# Fitting a minibinder to the immunity protein Imm3

How does a small protein grip a surface where acidic side chains lie beside aromatic rings? Carboxylates are costly to strip of water without a polar partner, while rings favor nonpolar cover. The bacterial immunity protein Imm3 poses both problems to an 84-residue helical minibinder.

Target sequence: MDKWSYEELQEFIHEDIEEFMGDGLDIRQASSRVQVEYAKSIEDSELEKLIIYMVLCEEGVKHGFLRDDIKEQTQELLRRIDLGYCDPQLSDEERLKLRDDMNRTSSLLA

Starting binder: MKEAKELFEEFLKVSSDEGNDDILNFMAKSAKKKVLAPGNVLRIKFFLPNFKKGYEERKGKYSEEQREIVEKIIEVLEEYVKEN

The two are predicted to dock like this:
């Protein structure tokens, strides 16, 4: 009960993008807003940063514009992240989902 | 959670002249819509550290009235998270 869920973080970012775009921001502005609103998460946790940035990549491609800096930082994280050492709090199920999501994002960015 | 909703609304009212570029205005709007839904403790636990960071980085540009409201919001939400 005291730790976040991987799927819920993904849902939060998707919802926030939809809200910002519904308020009149384009996908570039919405992505920047997420980066600022989640700055502590991005600064403090490579895993949270990766999860947030994978969603930003999906939304960017879906809406027709993915910023180069988001793409490049996501690709760098995909190369560096070691699931076993970066966050031992993930369940086995969450680790499998993360691996699948990372593979999907790598393909999306290729 | 009614108290937090009213405090976010008060903050947005006091801050209406600052436009949409202020990060705390955007986070307050998000909180009203999504964060303060009943049973949404996990959303609040994730939201609150990010909201506090945004506030601390920008504290000096807010009026005393704005700061008082934001600090009360943080207090109320911290108590809610502690109890749940």
């Amino acid at each position: 009960m005291d730790k976040w869920s991987y799927e819920e973080l993904q849902e939060f970012i998707h919802e926030d993008i939809e809200e910002f775009m519904g308020d009149g921001l384009d996908i570039r502005q919405a992505s920047s807003r997420v980066q600022v609103e989640y700055a502590k998460s991005i600064e403090d946790s490579e895993l949270e940063k990766l999860i947030i940035y994978m969603v930003l990549c999906e939304e960017g491609v879906k809406h027709g514009f993915l910023r180069d800096d988001i793409k490049e930082q996501t690709q760098e994280l995909l190369r560096r992240i070691d699931l076993g050492y970066c966050d031992p709090q993930l369940s086995d199920e969450e680790r499998l989902k993360l691996r699948d999501d990372m593979n999907r994002t790598s393909s999306l960015l290729a | 959670m009614k108290e937090a909703k009213e405090l976010f609304e008060e903050f947005l009212k006091v801050s209406s002249d600052e436009g949409n570029d202020d990060i705390l205005n955007f986070m307050a709007k998000s909180a009203k819509k999504k964060v303060l839904a009943p049973g949404n403790v996990l959303r609040i636990k994730f939201f609150l550290p990010n909201f506090k960071k945004g506030y601390e980085e920008r504290k000096g540009k807010y009026s005393e009235e704005q700061r008082e409201i934001v600090e009360k919001i943080i207090e109320v939400l911290e108590e809610y998270v502690k109890e749940n």

All structures here are computed, and every effect on binding is a judgment drawn from a prediction model's assessment of the interface, with nothing measured. Each design is compared with the parent sequence, the best one up to that point.

## Isoleucine 23 to asparagine, asparagine 50 to aspartate

What does added polarity do here? It is predicted to be very harmful. In the parent sequence, Ile23 on helix 2 touches target Val36, while Asn50 on helix 3 rests against target Glu37 and Tyr38 and hydrogen-bonds to target Lys40 and Ser41. The new design cannot be placed reliably, and neither substitution can be blamed alone.

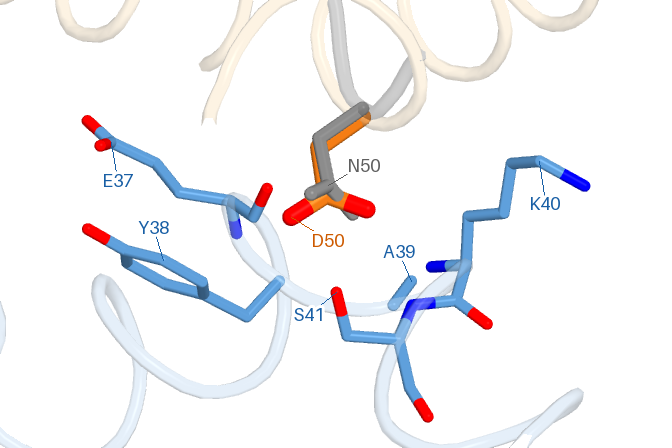
Asparagine 50 to aspartate, overlaid on the earlier pose, with the old side chain gray, the new one orange and target Glu37 through Ser41 blue. Dashes in these pictures mark polar contacts in a single prediction; the description keeps to bonds found in a majority of the models.

## Lysine 34 to glycine, leucine 36 to lysine

Can a positive charge move along helix 2? Computed binding goes down sharply. Binder Lys34 forms salt bridges with target Asp16 and Glu19, whereas Leu36 on the binder has no lasting contact. No dependable pose emerges, but glycine cannot make those bridges and may loosen the helix.

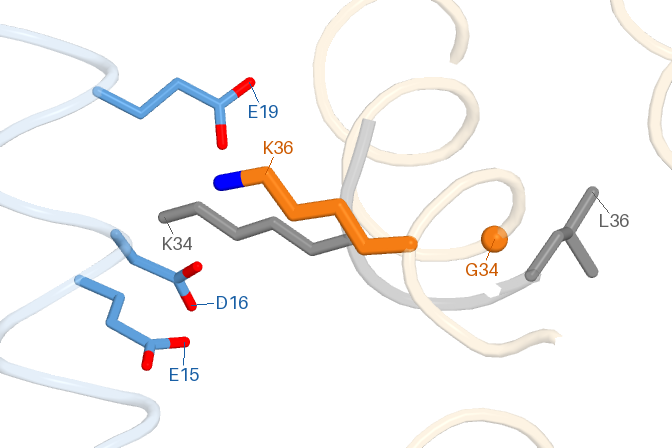
Lysine 34 to glycine and leucine 36 to lysine, overlaid on the earlier pose near target Glu15, Asp16 and Glu19.

## Phenylalanine 46 to lysine

Can a charge replace this ring on helix 3? The design is predicted to bind worse, and its placement is uncertain. Binder Phe46 lies against target Leu9 and Phe12, a nonpolar patch that probably accommodates charge poorly.

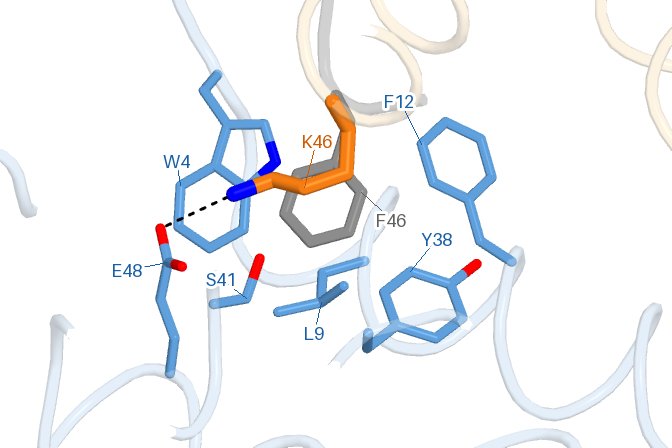
Phenylalanine 46 to lysine, near target Trp4, Leu9, Phe12 and Tyr38.

## Phenylalanine 26 to histidine, arginine 43 to aspartate

What about a polar ring and a reversed charge? They are expected to reduce affinity greatly, leaving no trustworthy pose. Binder Phe26 covers target Phe20 and Arg33, and binder Arg43 leans on target Phe12 while pairing with target Asp16. Aspartate would plausibly repel that acid, though histidine may also contribute.

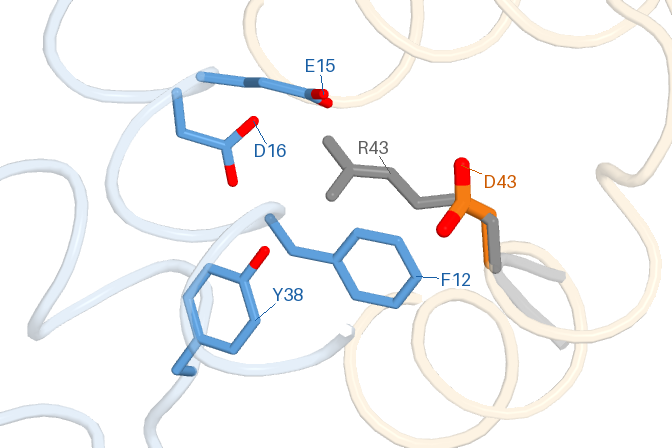
Arginine 43 to aspartate, overlaid on the earlier pose near target Phe12 and Asp16.

## Glutamate 10 to lysine, lysine 29 to arginine

Does extra positive charge matter? Here it is predicted to be harmless, with no clear gain. Neither position steadily touches Imm3 before or after, and the parent sequence stays.

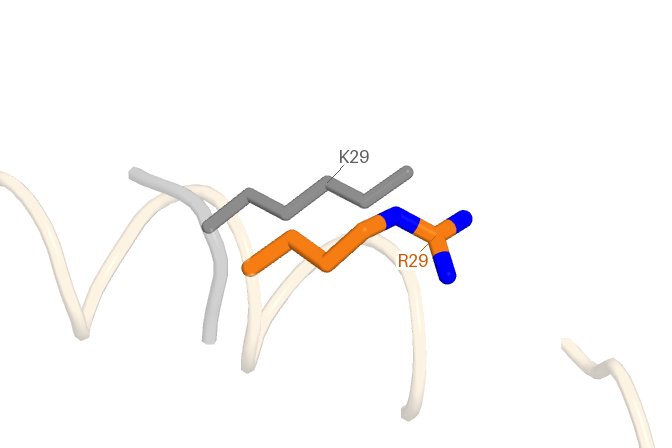
Lysine 29 to arginine, with no target residue close enough to draw.

## Arginine 43 to tyrosine, lysine 45 to arginine

How does helix 3 take this pair? It is computed to be unfavorable, with the pose unresolved. Binder Lys45 only grazes target Met1, so losing the salt bridge from binder Arg43 to target Asp16 seems the likelier cause.

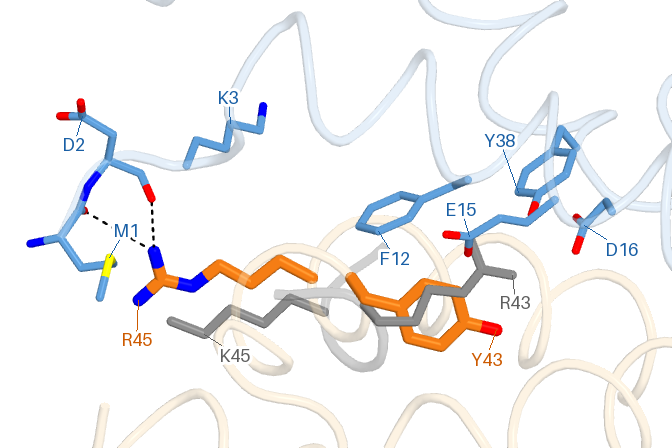
Arginine 43 to tyrosine and lysine 45 to arginine, near target Met1, Phe12 and Asp16.

## Asparagine 50 to histidine, lysine 53 to alanine

What if one side chain grows and another shrinks? Computed binding drops steeply, and no reliable arrangement remains. Histidine may disrupt the hydrogen bonds of binder Asn50, while alanine gives up binder Lys53's salt bridge to target Glu43 and its reach across target Ala39 and Lys40.

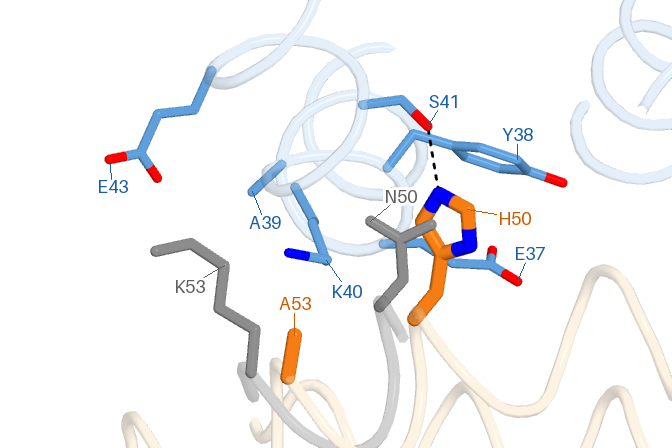
Asparagine 50 to histidine and lysine 53 to alanine, near target Lys40, Ser41 and Glu43.

## Aspartate 21 to serine, arginine 58 to lysine

What do these smaller side chains change? Predicted binding is about level. The binder loses loop residue Asp21's backbone hydrogen bond to target Arg33 and a glancing touch from position 58 on target Val36, so both appear dispensable. The starting binder remains the parent sequence.

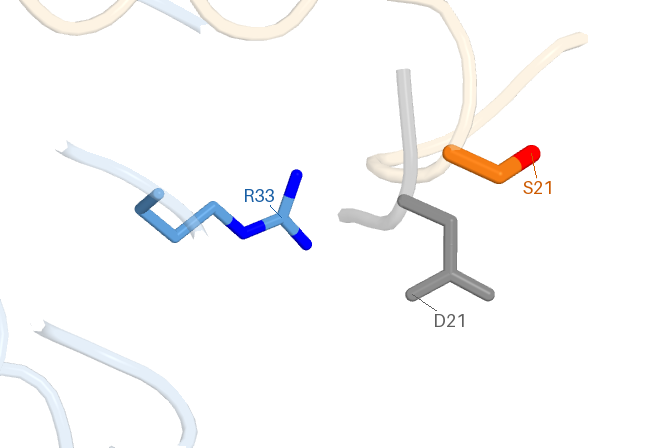
Aspartate 21 to serine, near target Arg33.

## Asparagine 50 to tyrosine

Can a ring stand in for this amide? The substitution is predicted to be harmful by itself. The new pose is uncertain, but tyrosine probably cannot reproduce the short amide's hydrogen bonds to the backbone of target Lys40 and Ser41.

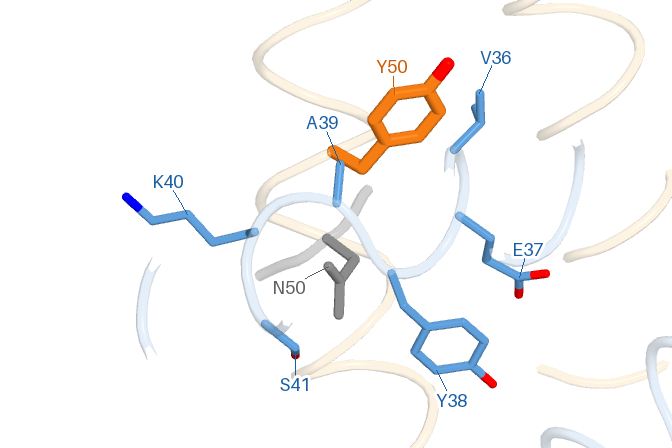
Asparagine 50 to tyrosine, near target Val36 through Ser41.

## Phenylalanine 46 to leucine, lysine 53 to tyrosine

What if helix 3 loses one ring and gains another? Computed binding goes up, and both substitutions are carried forward. Binder Leu46 keeps target Leu9 and Phe12 and adds Tyr38, perhaps because it fits the patch better. Binder Tyr53 still covers target Ala39 and Lys40, with a hydrogen bond replacing the salt bridge to target Glu43. Binder Leu42 loses touch with target Glu8.

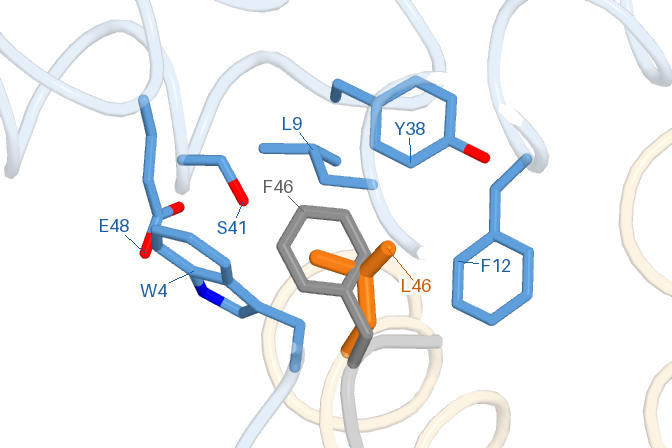
Phenylalanine 46 to leucine, near target Leu9, Phe12 and Tyr38.

## Leucine 42 to methionine, asparagine 50 to histidine

How does the new parent sequence respond to this pair? The design is predicted to bind far worse and has no settled pose. Methionine replaces a contact with target Lys3, and histidine again replaces the hydrogen-bonding Asn50 of the binder, the likelier culprit.

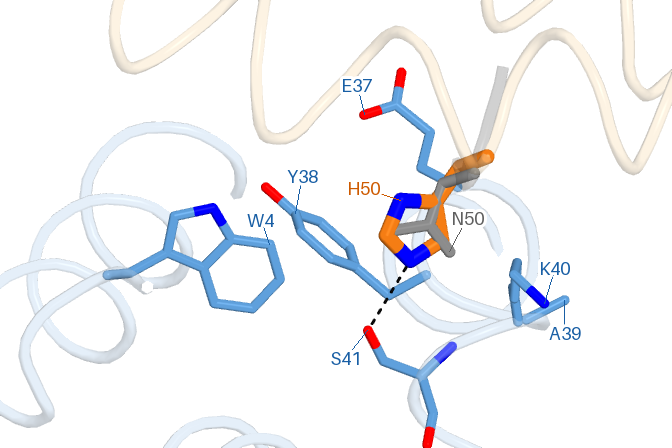
Asparagine 50 to histidine, near target Tyr38, Lys40 and Ser41.

## Leucine 42 to lysine

Does a charge suit this position? It is expected to enhance affinity, and it is kept. Where leucine meets only target Lys3, lysine also lies along target Trp4 and Glu8 and forms a salt bridge with the latter, apparently using both its hydrocarbon stem and its charged tip. Nearby, binder Arg43 gains a salt bridge to target Glu15 and a hydrogen bond to target Tyr38.

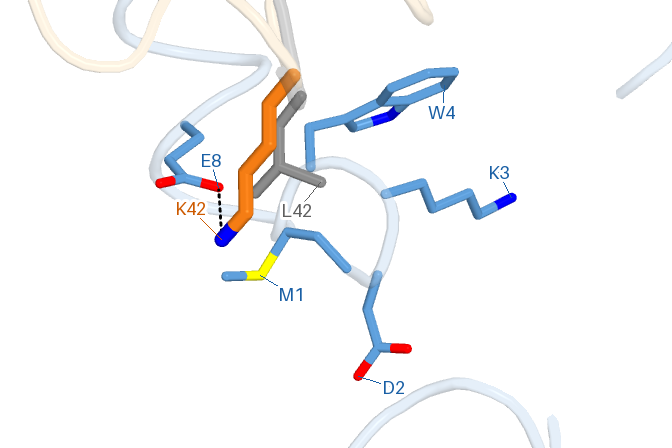
Leucine 42 to lysine, near target Lys3, Trp4 and Glu8.

## Methionine 27 to phenylalanine, glycine 54 to glutamine

What does extra bulk bring? It is computed to be unfavorable. Binder Phe27 touches target Glu37 as methionine does, and binder Gln54 hydrogen-bonds to the backbone of target Val36. However, binder Arg43 loses its bond to target Tyr38, which may outweigh that gain.

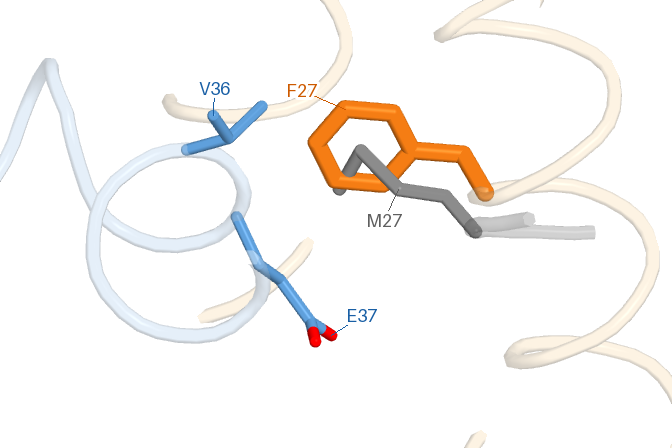
Methionine 27 to phenylalanine, near target Val36 and Glu37.

## Glutamate 18 to leucine, methionine 27 to phenylalanine

And the same ring with a different partner? Computed binding again goes down. Binder position 18 stays clear of Imm3, while binder Arg43 once more releases target Tyr38. Suspicion falls on the shared phenylalanine, though it is not tested alone.

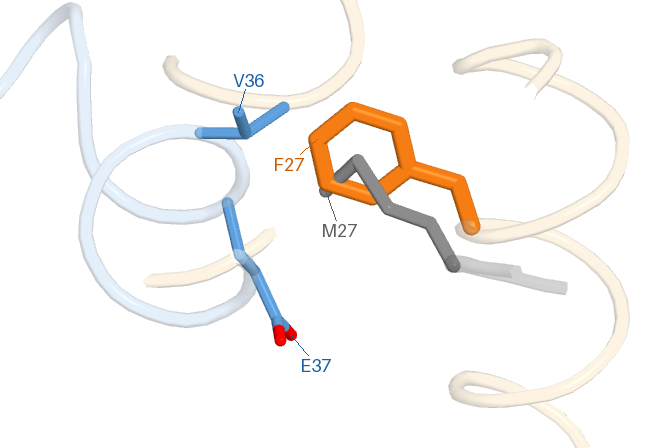
Methionine 27 to phenylalanine, beside target Val36 and Glu37.

## Phenylalanine 26 to glutamine, glycine 54 to glutamine

How do two amides fare? Together they are predicted to be helpful, and both join the parent sequence. Binder Gln26 gives up the ring's contact with target Phe20 but hydrogen-bonds to target Arg33. Binder Gln54 bonds to the backbone of target Val36, where glycine makes no contact. Either bond may contribute.

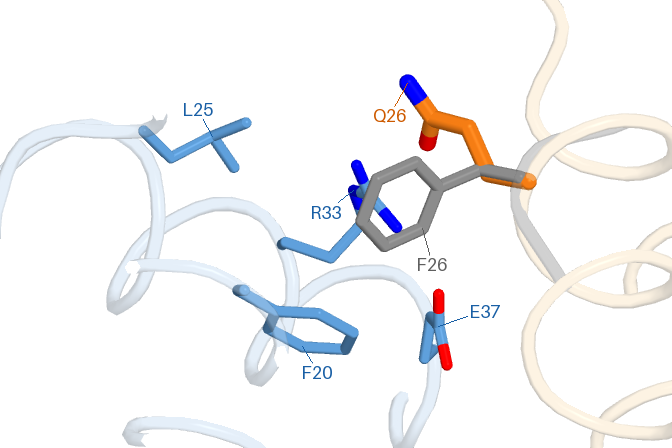
Phenylalanine 26 to glutamine, near target Phe20 and Arg33.

## Leucine 46 to tryptophan, asparagine 50 to tyrosine

What happens with two large rings on helix 3? They are computed to be strongly unfavorable, and no credible pose results. Binder Leu46 and Asn50 both already touch target Tyr38, so crowding and lost hydrogen bonds are plausible causes.

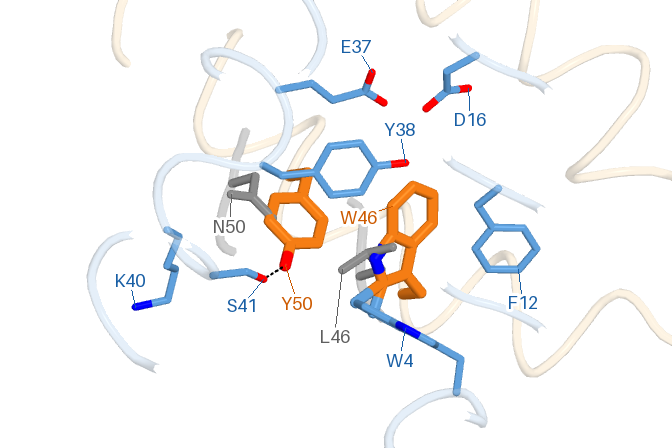
Leucine 46 to tryptophan and asparagine 50 to tyrosine, near target Trp4, Phe12, Tyr38 and Ser41.

## Aspartate 17 to glutamate, arginine 58 to leucine

What comes of lengthening an acid and removing a positive charge? The design is predicted to bind better and becomes the parent sequence. Neither position has a steady target contact before or after, and binder Gln26 now holds target Arg33 through its own backbone instead of its side chain. These contacts do not explain the gain.

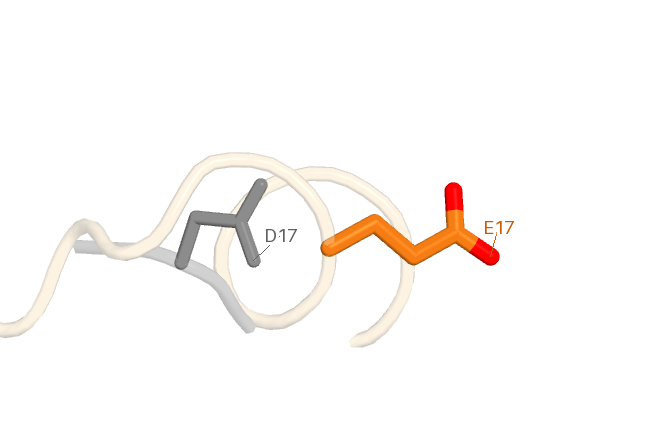
Aspartate 17 to glutamate, with the old binder overlaid on the new pose and no target residue close enough to draw.

## Isoleucine 23 to valine, leucine 46 to isoleucine

Are similar nonpolar side chains interchangeable? This pair is expected to reduce affinity. Binder Val23 retains target Val36, but binder Ile46 loses target Leu9 and Phe12, perhaps because it branches closer to the backbone. The links from binder Lys33 to target Asp23 and from binder Arg43 to target Tyr38 also disappear.

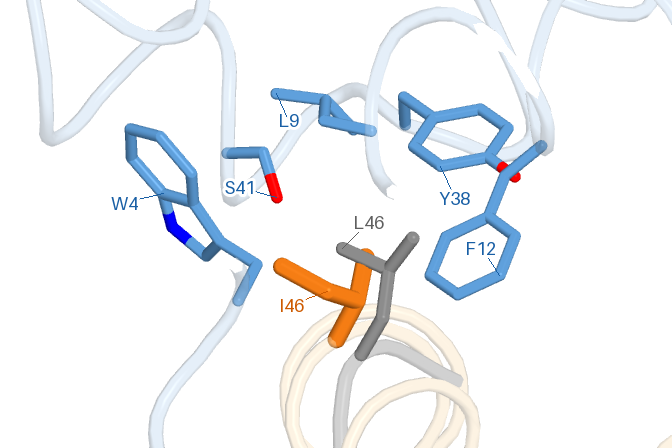
Leucine 46 to isoleucine, near target Trp4, Leu9, Phe12 and Tyr38.

## Glutamine 26 to lysine, leucine 46 to isoleucine

What if that isoleucine comes with a lysine? The combination is predicted to be harmful. Binder Lys26 rests against the like-charged target Arg33 without the backbone hydrogen bond. Binder Ile46 again loses target Leu9, and the same links to target Asp23 and Tyr38 break, which suggests a cost from isoleucine without isolating it.

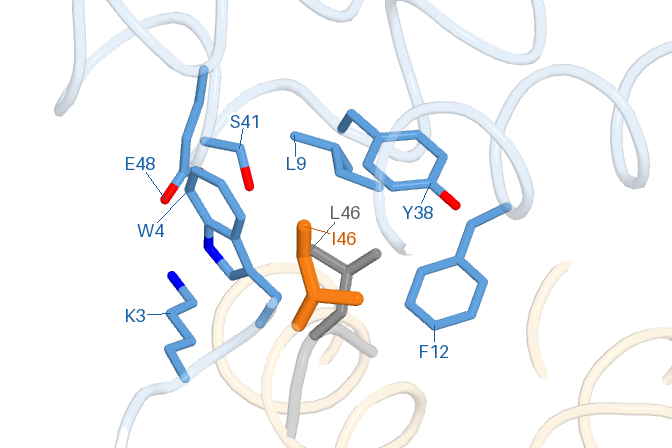
Leucine 46 to isoleucine, near target Lys3, Leu9, Phe12 and Tyr38.

## What Imm3 wants from a binder

The best design carries Glu17, Gln26, Lys42, Leu46, Tyr53, Gln54 and Leu58. It is predicted to bind far better than the starting binder, with a confidently modelled interface.

Final sequence: MKEAKELFEEFLKVSSEEGNDDILNQMAKSAKKKVLAPGNVKRIKLFLPNFKYQYEELKGKYSEEQREIVEKIIEVLEEYVKEN

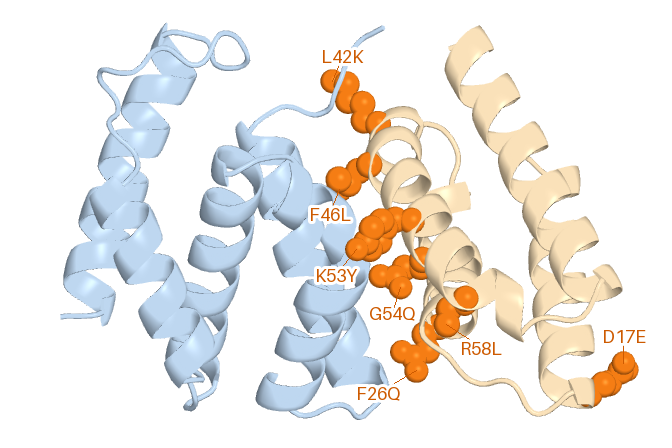
The final complex, with the target pale blue, the binder pale orange and side chains that differ from the start as orange spheres.

The predictions favor an interface centered on binder helix 3. Position 46 suits leucine, set among target Trp4, Leu9, Phe12 and Tyr38. Position 50 suits asparagine, whose small amide can bond to the target backbone. Around them, long basic side chains meet acids: binder Lys42 pairs with target Glu8, binder Arg43 with target Asp16, and binder Lys34 with target Asp16 and Glu19. The binder's Gln26, Tyr53 and Gln54 are favored too, though only as parts of paired substitutions.

The predictions argue against replacing binder Asn50 or putting lysine at position 46. Less directly, paired designs discourage removing the positive charge at 34 or 43, using tryptophan or isoleucine at 46, and placing phenylalanine at 27.